Scientist: The target is a bacterial luciferase-like domain-containing protein, with this sequence: MEQLGKTTRPIGIHSPGFVATTDAEAQETLWPHYQTMFGRLGRERGWLPTTKDRYLEEIHHGSLYVGSPETVAKKIATTMRDLKIQRFDMKYSTGPVPHQALLTCIQLYGEKVIPMVHELLKA

The starting nanobody, numbered sequentially along its chain, is: EVQLVESGGGLVQAGGSLGLSCSASGLFFGVRDMGWYRQAPGKQREFVARIFSYGYKDYADTVKGRFTISRDNAKNTVYLQMNSLKPEDTAVYYCSSFNMPDEDYWGQGTLVTVSS

Folding the sequences together gives this model.
């Protein structure tokens, strides 16, 4: 497909995240694996190691979608409204997150987060 | 496609100041962390500064206190104000856009020459 000017806005975004039953569980389960991943990427990019405070700031104000289904759905919907995005994909794979925690995250995302985002965007 | 276009490079005397800007298109700027890197002749590219989507800023030790990164989300633009310039700041400066853990984009660079 030809897109004149190569300035066509992208349809959606693909952002890292993690879903668990509660905000606290999601944050604590992901943190050691986020720290490991950030360490590798930060070395490649020349960044200092991250801190728990910076991690929490990314969750609360940045591009990291971590929490209960309700918290994550609200953040996704807010992002999609504010930036007029039509599609959001979560990056929940990779890194050394335990397999069962990952499977639970995928299930909660599909079964709870996605339907909630759809309902929130109808309002 | 994504484009990052730097401007503002040039020749400046040591002790002087210079402002760089980088216009971004083809991405959702409001969710992107932005950065500046530089590469001096014969050296590897090195980190200079980054600014998170929510405004928090990080600097390499070699420029801390002299350089200021900022962003204007309404204009899809990131800036680097360089003060107290030294000859060792001479480099091609690259704008970058990154999101964790991937989707890194780079500009083509703008040359800054600091004469002694």

All structures and binding outcomes here are computational predictions, and none has been measured.

What does Tyr54Gly in CDR2 do?

Colleague: It ranks worse than the starting design. The tyrosine lies against the target's Glu57, Glu58, His61 and Gly62 and hydrogen-bonds to Glu58. Glycine offers only a backbone hydrogen bond to that glutamate, and the pose shifts. Binder Ser53 gains hydrogen bonds to target Ser63, but these apparently cannot replace the ring's surface.

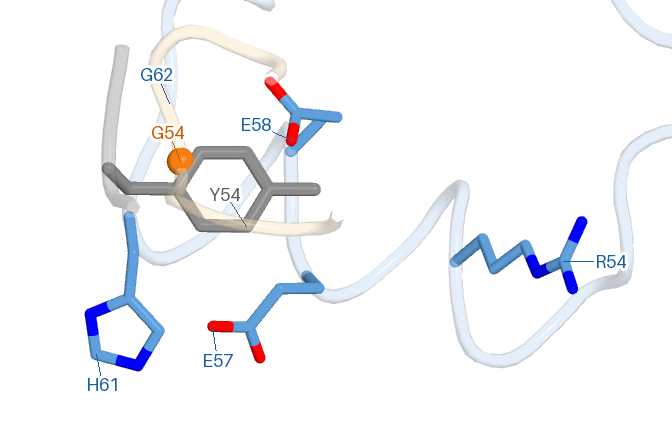
Tyr54Gly beside target Glu57, Glu58, His61 and Gly62, with the old side chain gray, the new one orange and target residues blue. In every panel, a dashed line is a polar contact in that particular model; the text goes by what most predictions agree on, which may be fewer bonds.

Scientist: And Phe52His, in the same loop?

Colleague: That is predicted to impair binding. Phenylalanine rests against target Glu58, whereas histidine hydrogen-bonds to it, and binder Tyr54 loses its own bond to that residue. The substitution seems to trade one hydrogen bond for another while giving up nonpolar contact.

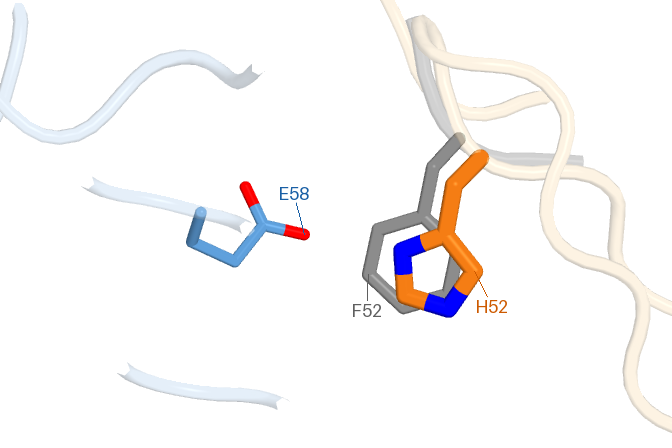
Phe52His next to target Glu58.

Scientist: How does Gly26Tyr in CDR1 fare?

Colleague: It is a poorer predicted binder. Glycine grazes target Thr8 and Pro10, but tyrosine finds no lasting partner. Despite gains elsewhere, binder Phe28 loses target Arg9 and Pro10, and binder Val31 loses its backbone hydrogen bond to target Ser63. The loop may need glycine's flexibility.

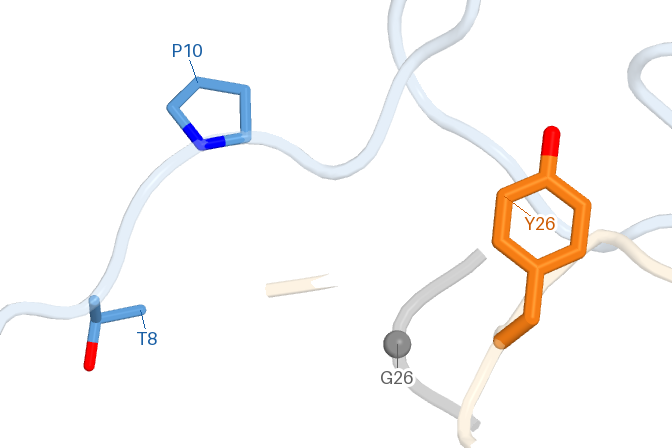
Gly26Tyr with target Thr8 and Pro10.

Scientist: What about Leu27Glu, one position along?

Colleague: It ranks far worse. Leucine only brushes target Pro10, yet with glutamate the complex cannot be placed reliably. So light a contact does not explain the drop; perhaps leucine supports CDR1 itself.

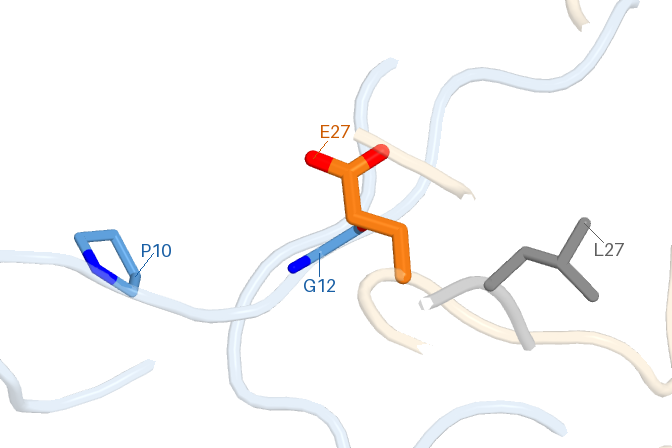
Leu27Glu near target Pro10 and Gly12.

Scientist: What happens with Asp104Asn in CDR3?

Colleague: This is predicted to be very damaging. Aspartate forms a salt bridge with Arg45 on a target helix, and the asparagine candidate has no dependable binding arrangement. The two side chains are nearly the same size, which points to the negative charge as the important feature.

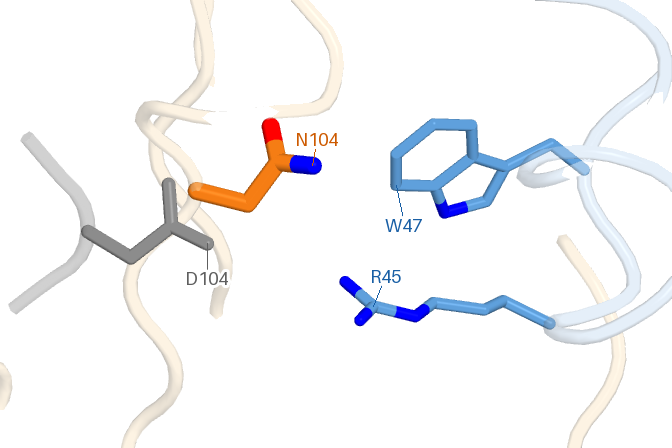
Asp104Asn with target Arg45 and Trp47.

Scientist: Suppose we combine Phe28Ile+Val31Thr+Glu103Gly, across CDR1 and CDR3?

Colleague: The combination ranks far worse, and its pose is uncertain. Originally, Phe28 covers the target from Arg9 through Ile13, plus Leu83 and Ile85. Val31 touches target Leu83, and Glu103 skims target His14. Smaller or more polar CDR1 side chains may suit that largely hydrophobic patch poorly, but no single substitution can be blamed.

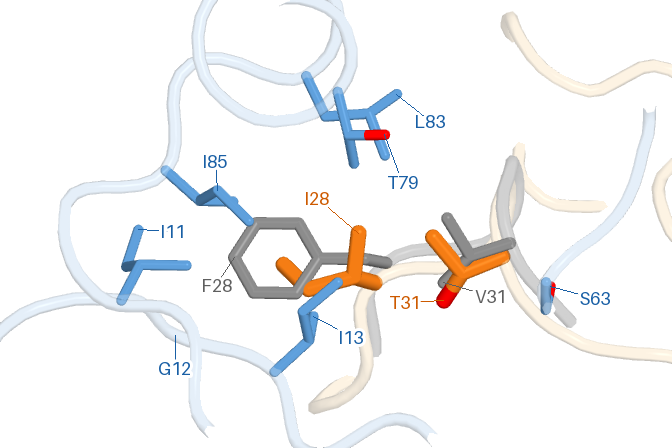
Phe28Ile and Val31Thr with target Ile11, Ile13, Ser63, Leu83 and Ile85.

Scientist: And Phe52Trp+Tyr54Ser+Tyr56Asn, all in CDR2?

Colleague: They are predicted to be tolerated, ranking about level with the start, which remains the running best. Trp52 keeps contact with target Glu58 and also reaches Phe38. Ser54 covers less than tyrosine did, but retains target His61 and the hydrogen bond to Glu58. Asn56 stays against target Arg54 and adds a bond to Glu58. These gains plausibly offset the lost aromatic surface.

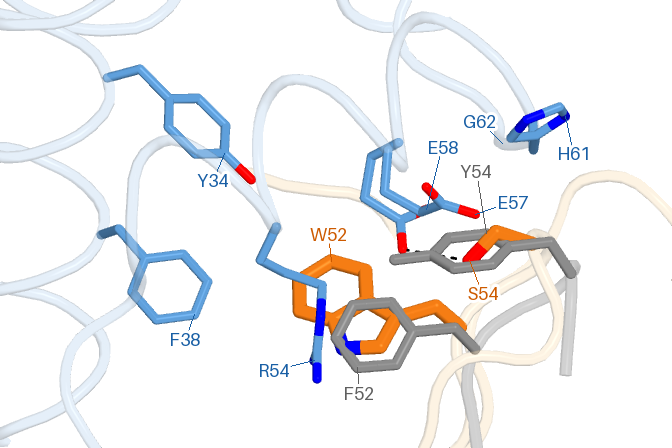
Tyr54Ser and Phe52Trp with target Phe38, Arg54, Glu58 and His61.

Scientist: What does Pro101Ser do in CDR3?

Colleague: It is expected to reduce affinity. Proline leans on target Lys91 and makes a backbone hydrogen bond to Arg45. Serine loses both and only skims the target's His14, Ser15, Pro16 and Lys91. It is probably too small and polar to fill the space over these strands.

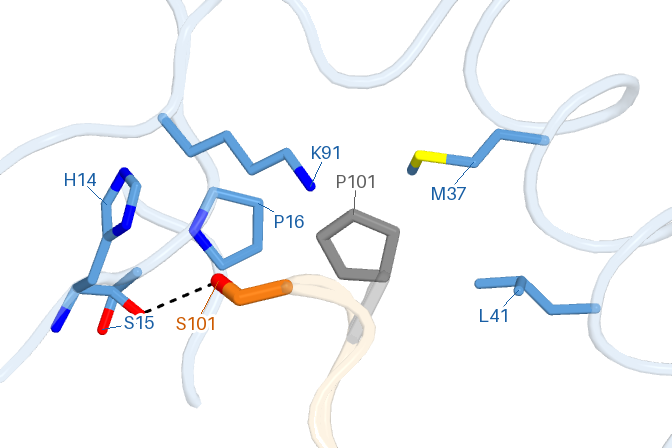
Pro101Ser with target His14, Ser15, Pro16 and Lys91.

Scientist: How about Gly30Trp+Ser53Tyr+Met100Phe, one in each CDR?

Colleague: That candidate ranks worse. Trp30 reaches target Ile11 and hydrogen-bonds to the Leu83 backbone, where glycine had no steady partner. Tyr53 presses against target Ser63 and Leu83, beyond serine's light touch. Phe100 adds target Met37 and Lys91 to methionine's Phe38 and Leu41. However, the pose shifts and binder Phe28 loses part of its patch, so the combined bulk may unseat the nanobody.

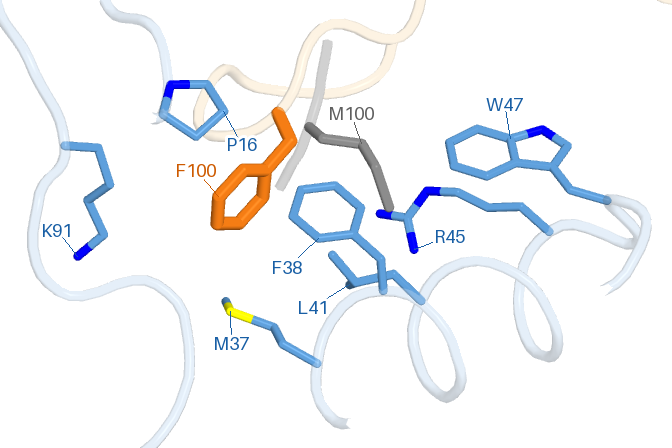
Met100Phe with target Met37, Phe38, Leu41 and Lys91.

Scientist: Back in CDR1, what about Leu27Tyr?

Colleague: It is a much poorer predicted binder. Tyrosine meets target Ile11 in place of leucine's faint contact with Pro10, while binder Phe28 comes away from target Arg9, Pro10 and Gly12. Taken with the glutamate result, this suggests the loop sits best with an aliphatic residue here.

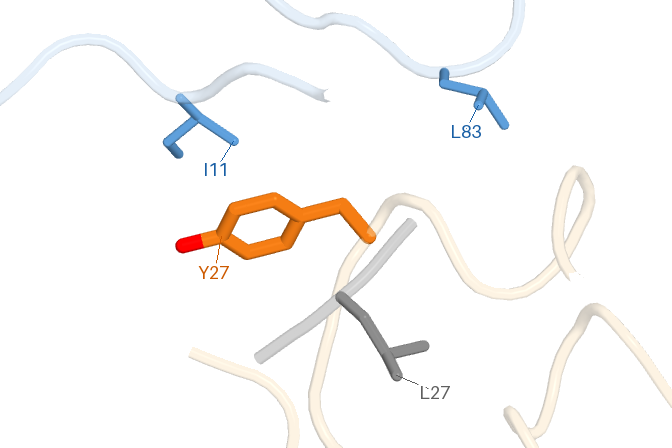
Leu27Tyr with target Ile11 and Leu83, the old binder overlaid on the new pose.

Scientist: What does the binder's Asp58Glu in CDR2 do?

Colleague: It is predicted to improve binding and becomes the running best. Aspartate has no steady contact, while glutamate reaches Leu48 in a target loop. The extra methylene likely supplies that reach without changing the charge.

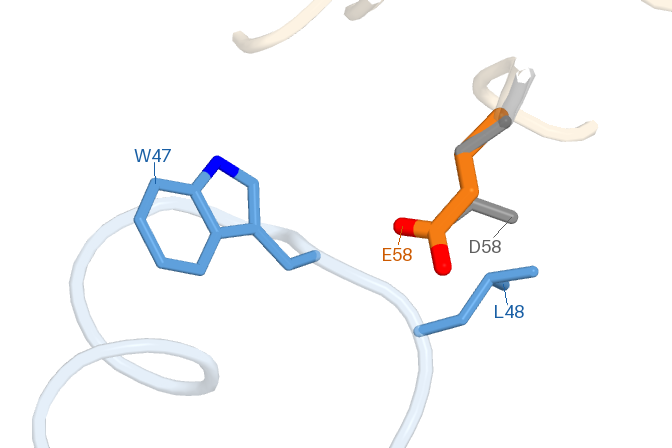
Binder Asp58Glu beside target Trp47 and Leu48.

Scientist: With that in place, how does Pro101Leu fare?

Colleague: It ranks better and is carried forward too. Proline rests on target Lys91 alone in this background, whereas leucine also covers His14, Ser15 and Pro16. Binder Asn99 gains a backbone hydrogen bond to target Arg45. A larger nonpolar side chain appears to fill the space that serine left open.

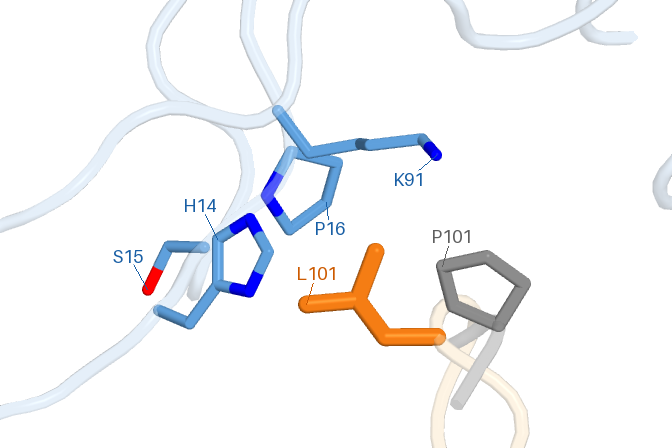
Pro101Leu with target His14, Ser15, Pro16 and Lys91.

Scientist: And Val31Ile in CDR1?

Colleague: The ranking hardly changes, so valine stays. Isoleucine keeps the contact with target Leu83 and the backbone hydrogen bond to Ser63, and adds Ile13. Binder Tyr54 meanwhile loses a hydrogen bond to target Arg54, possibly cancelling the gain.

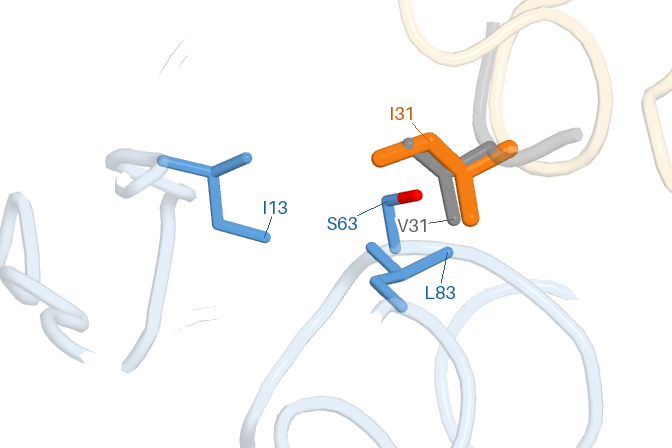
Val31Ile with target Ile13, Ser63 and Leu83.

Scientist: What does Phe52His do on this running best?

Colleague: Again it is predicted to be damaging. Phenylalanine now lies against both Arg54 and Glu58 of the target. Histidine replaces that with a hydrogen bond to Glu58, and binder Tyr54 loses its bonds to both residues. The repeat supports a preference for a more hydrophobic ring.

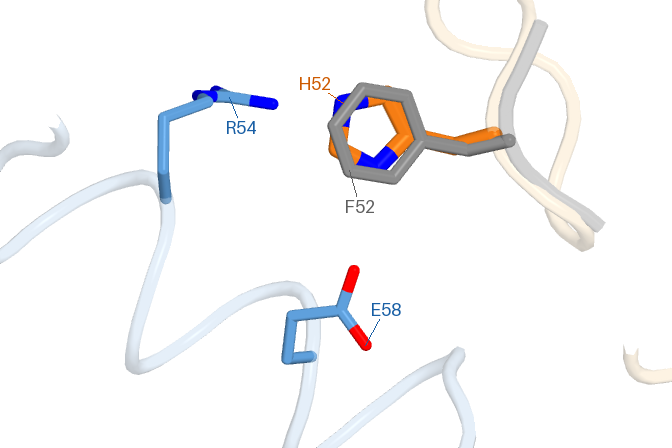
Phe52His with target Arg54 and Glu58.

Scientist: How about Leu101Ile in CDR3?

Colleague: It is predicted to be tolerated without a gain, so leucine is retained. Isoleucine drops target Ser15 but keeps His14, Pro16 and Lys91. Size and hydrophobicity seem to matter more than where the chain branches.

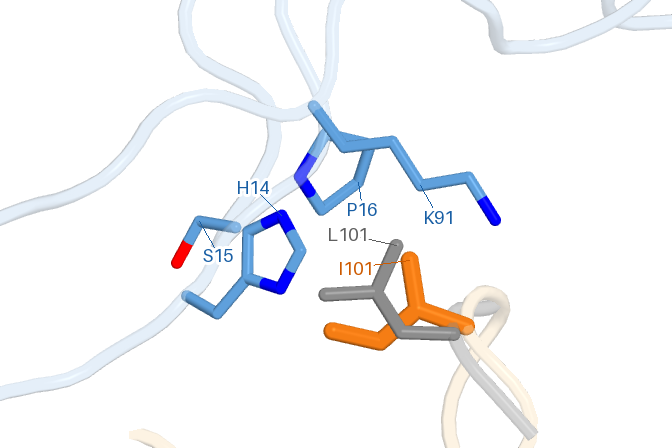
Leu101Ile with target His14, Ser15, Pro16 and Lys91.

Scientist: And the same exchange in CDR1, Leu27Ile?

Colleague: It ranks about the same and is not adopted. Neither side chain holds a steady target contact here. Accepting isoleucine, but not glutamate or tyrosine, fits a role in shaping the loop.

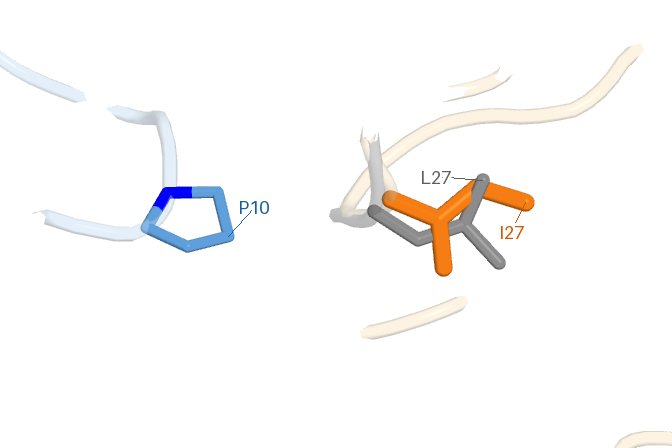
Leu27Ile near target Pro10.

Scientist: What comes of Phe28Leu+Asn99Arg+Met100Pro, in CDR1 and CDR3?

Colleague: Together they are expected to enhance affinity, giving a new running best. Arg99 hydrogen-bonds to target Ser15, replacing asparagine's backbone bond to Arg45. Pro100 nestles against target Pro16, Phe38 and Ser63, where methionine had been touching Tyr34. Leu28 only grazes phenylalanine's target partners Ile13, Leu83 and Ile85, and binder Val31 loses its bond to Ser63. A snugger, perhaps stiffer CDR3 may outweigh the looser CDR1, though the three effects cannot be separated.

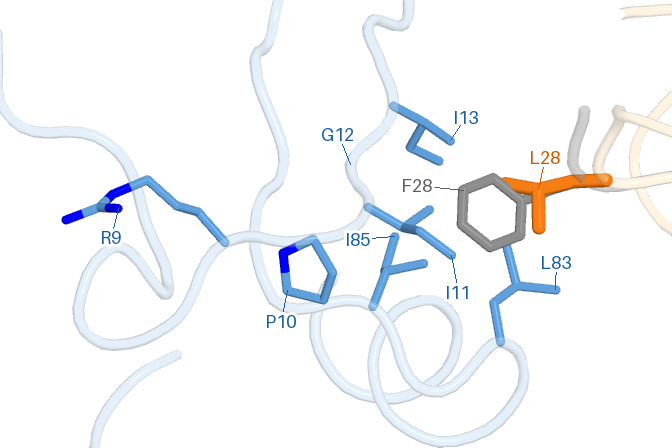
Phe28Leu with target Pro10, Ile13, Leu83 and Ile85.

Scientist: And Leu28Tyr+Phe98Leu+Leu101Phe, in those same loops?

Colleague: That ranks worse. Tyr28 makes fuller contact with the CDR1 patch and hydrogen-bonds to the backbone of target Pro10. Leu98 keeps target Arg45 and Trp47 but loses Phe38. Phe101 gives up target His14 and Ser15 for Met37, Phe38 and Thr94, while binder Pro100 loses target Pro16 and Ser63. The disturbed CDR3 fit is a plausible cause, though no substitution is isolated.

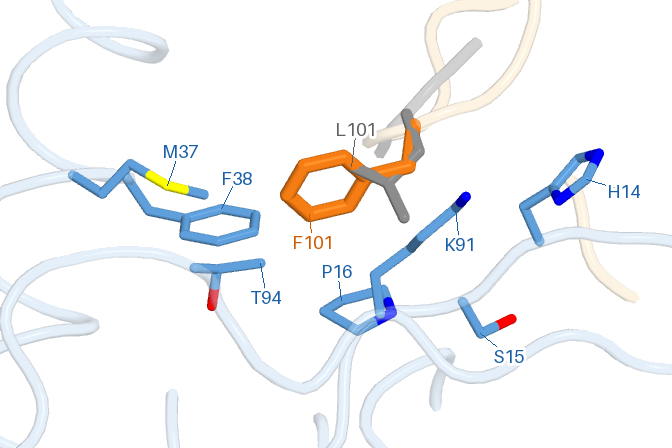
Leu101Phe with target His14, Ser15, Pro16, Met37, Phe38, Lys91 and Thr94.

Scientist: Which design is best overall?

Colleague: The one carrying Phe28Leu+Asp58Glu+Asn99Arg+Met100Pro+Pro101Leu. It ranks far better than the start and has a confidently predicted interface. Its sequence is: EVQLVESGGGLVQAGGSLGLSCSASGLLFGVRDMGWYRQAPGKQREFVARIFSYGYKEYADTVKGRFTISRDNAKNTVYLQMNSLKPEDTAVYYCSSFRPLDEDYWGQGTLVTVSS

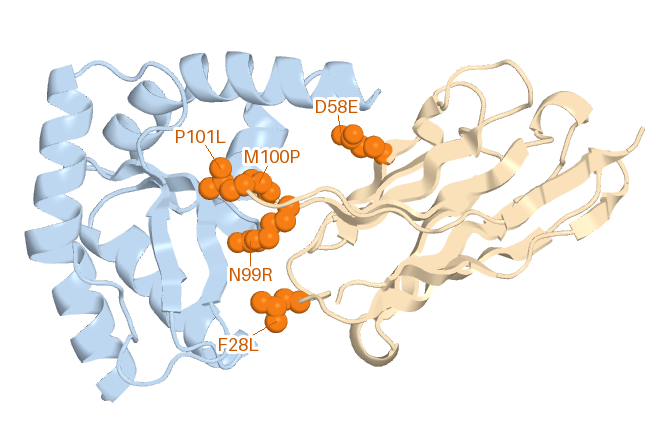
The whole final complex, with the target pale blue, the binder pale orange and side chains that differ from the start as orange spheres.

Scientist: What does this target want from a binder?

Colleague: The predictions favor a closely fitting CDR3. That means a negative charge at binder position 104 for target Arg45, and leucine or isoleucine at 101 over the strands bearing His14 and Lys91. The best design pairs these with Phe98 and the jointly introduced Arg99 and Pro100.

In CDR2, they favor a hydrophobic ring at 52, tyrosine at 54 unless its neighbors change too, and glutamate at 58 to reach target Leu48. The binder's Tyr37, Phe47 and Arg50 also meet the target around Arg45 to Trp47, although they are never varied.

In CDR1, they favor keeping glycine at 26 and aliphatic residues at 27 and 31. They argue against neutralizing Asp104, histidine at 52, glycine at 54, serine at 101, glutamate or tyrosine at 27, and added bulk that wins local contacts while displacing its neighbors.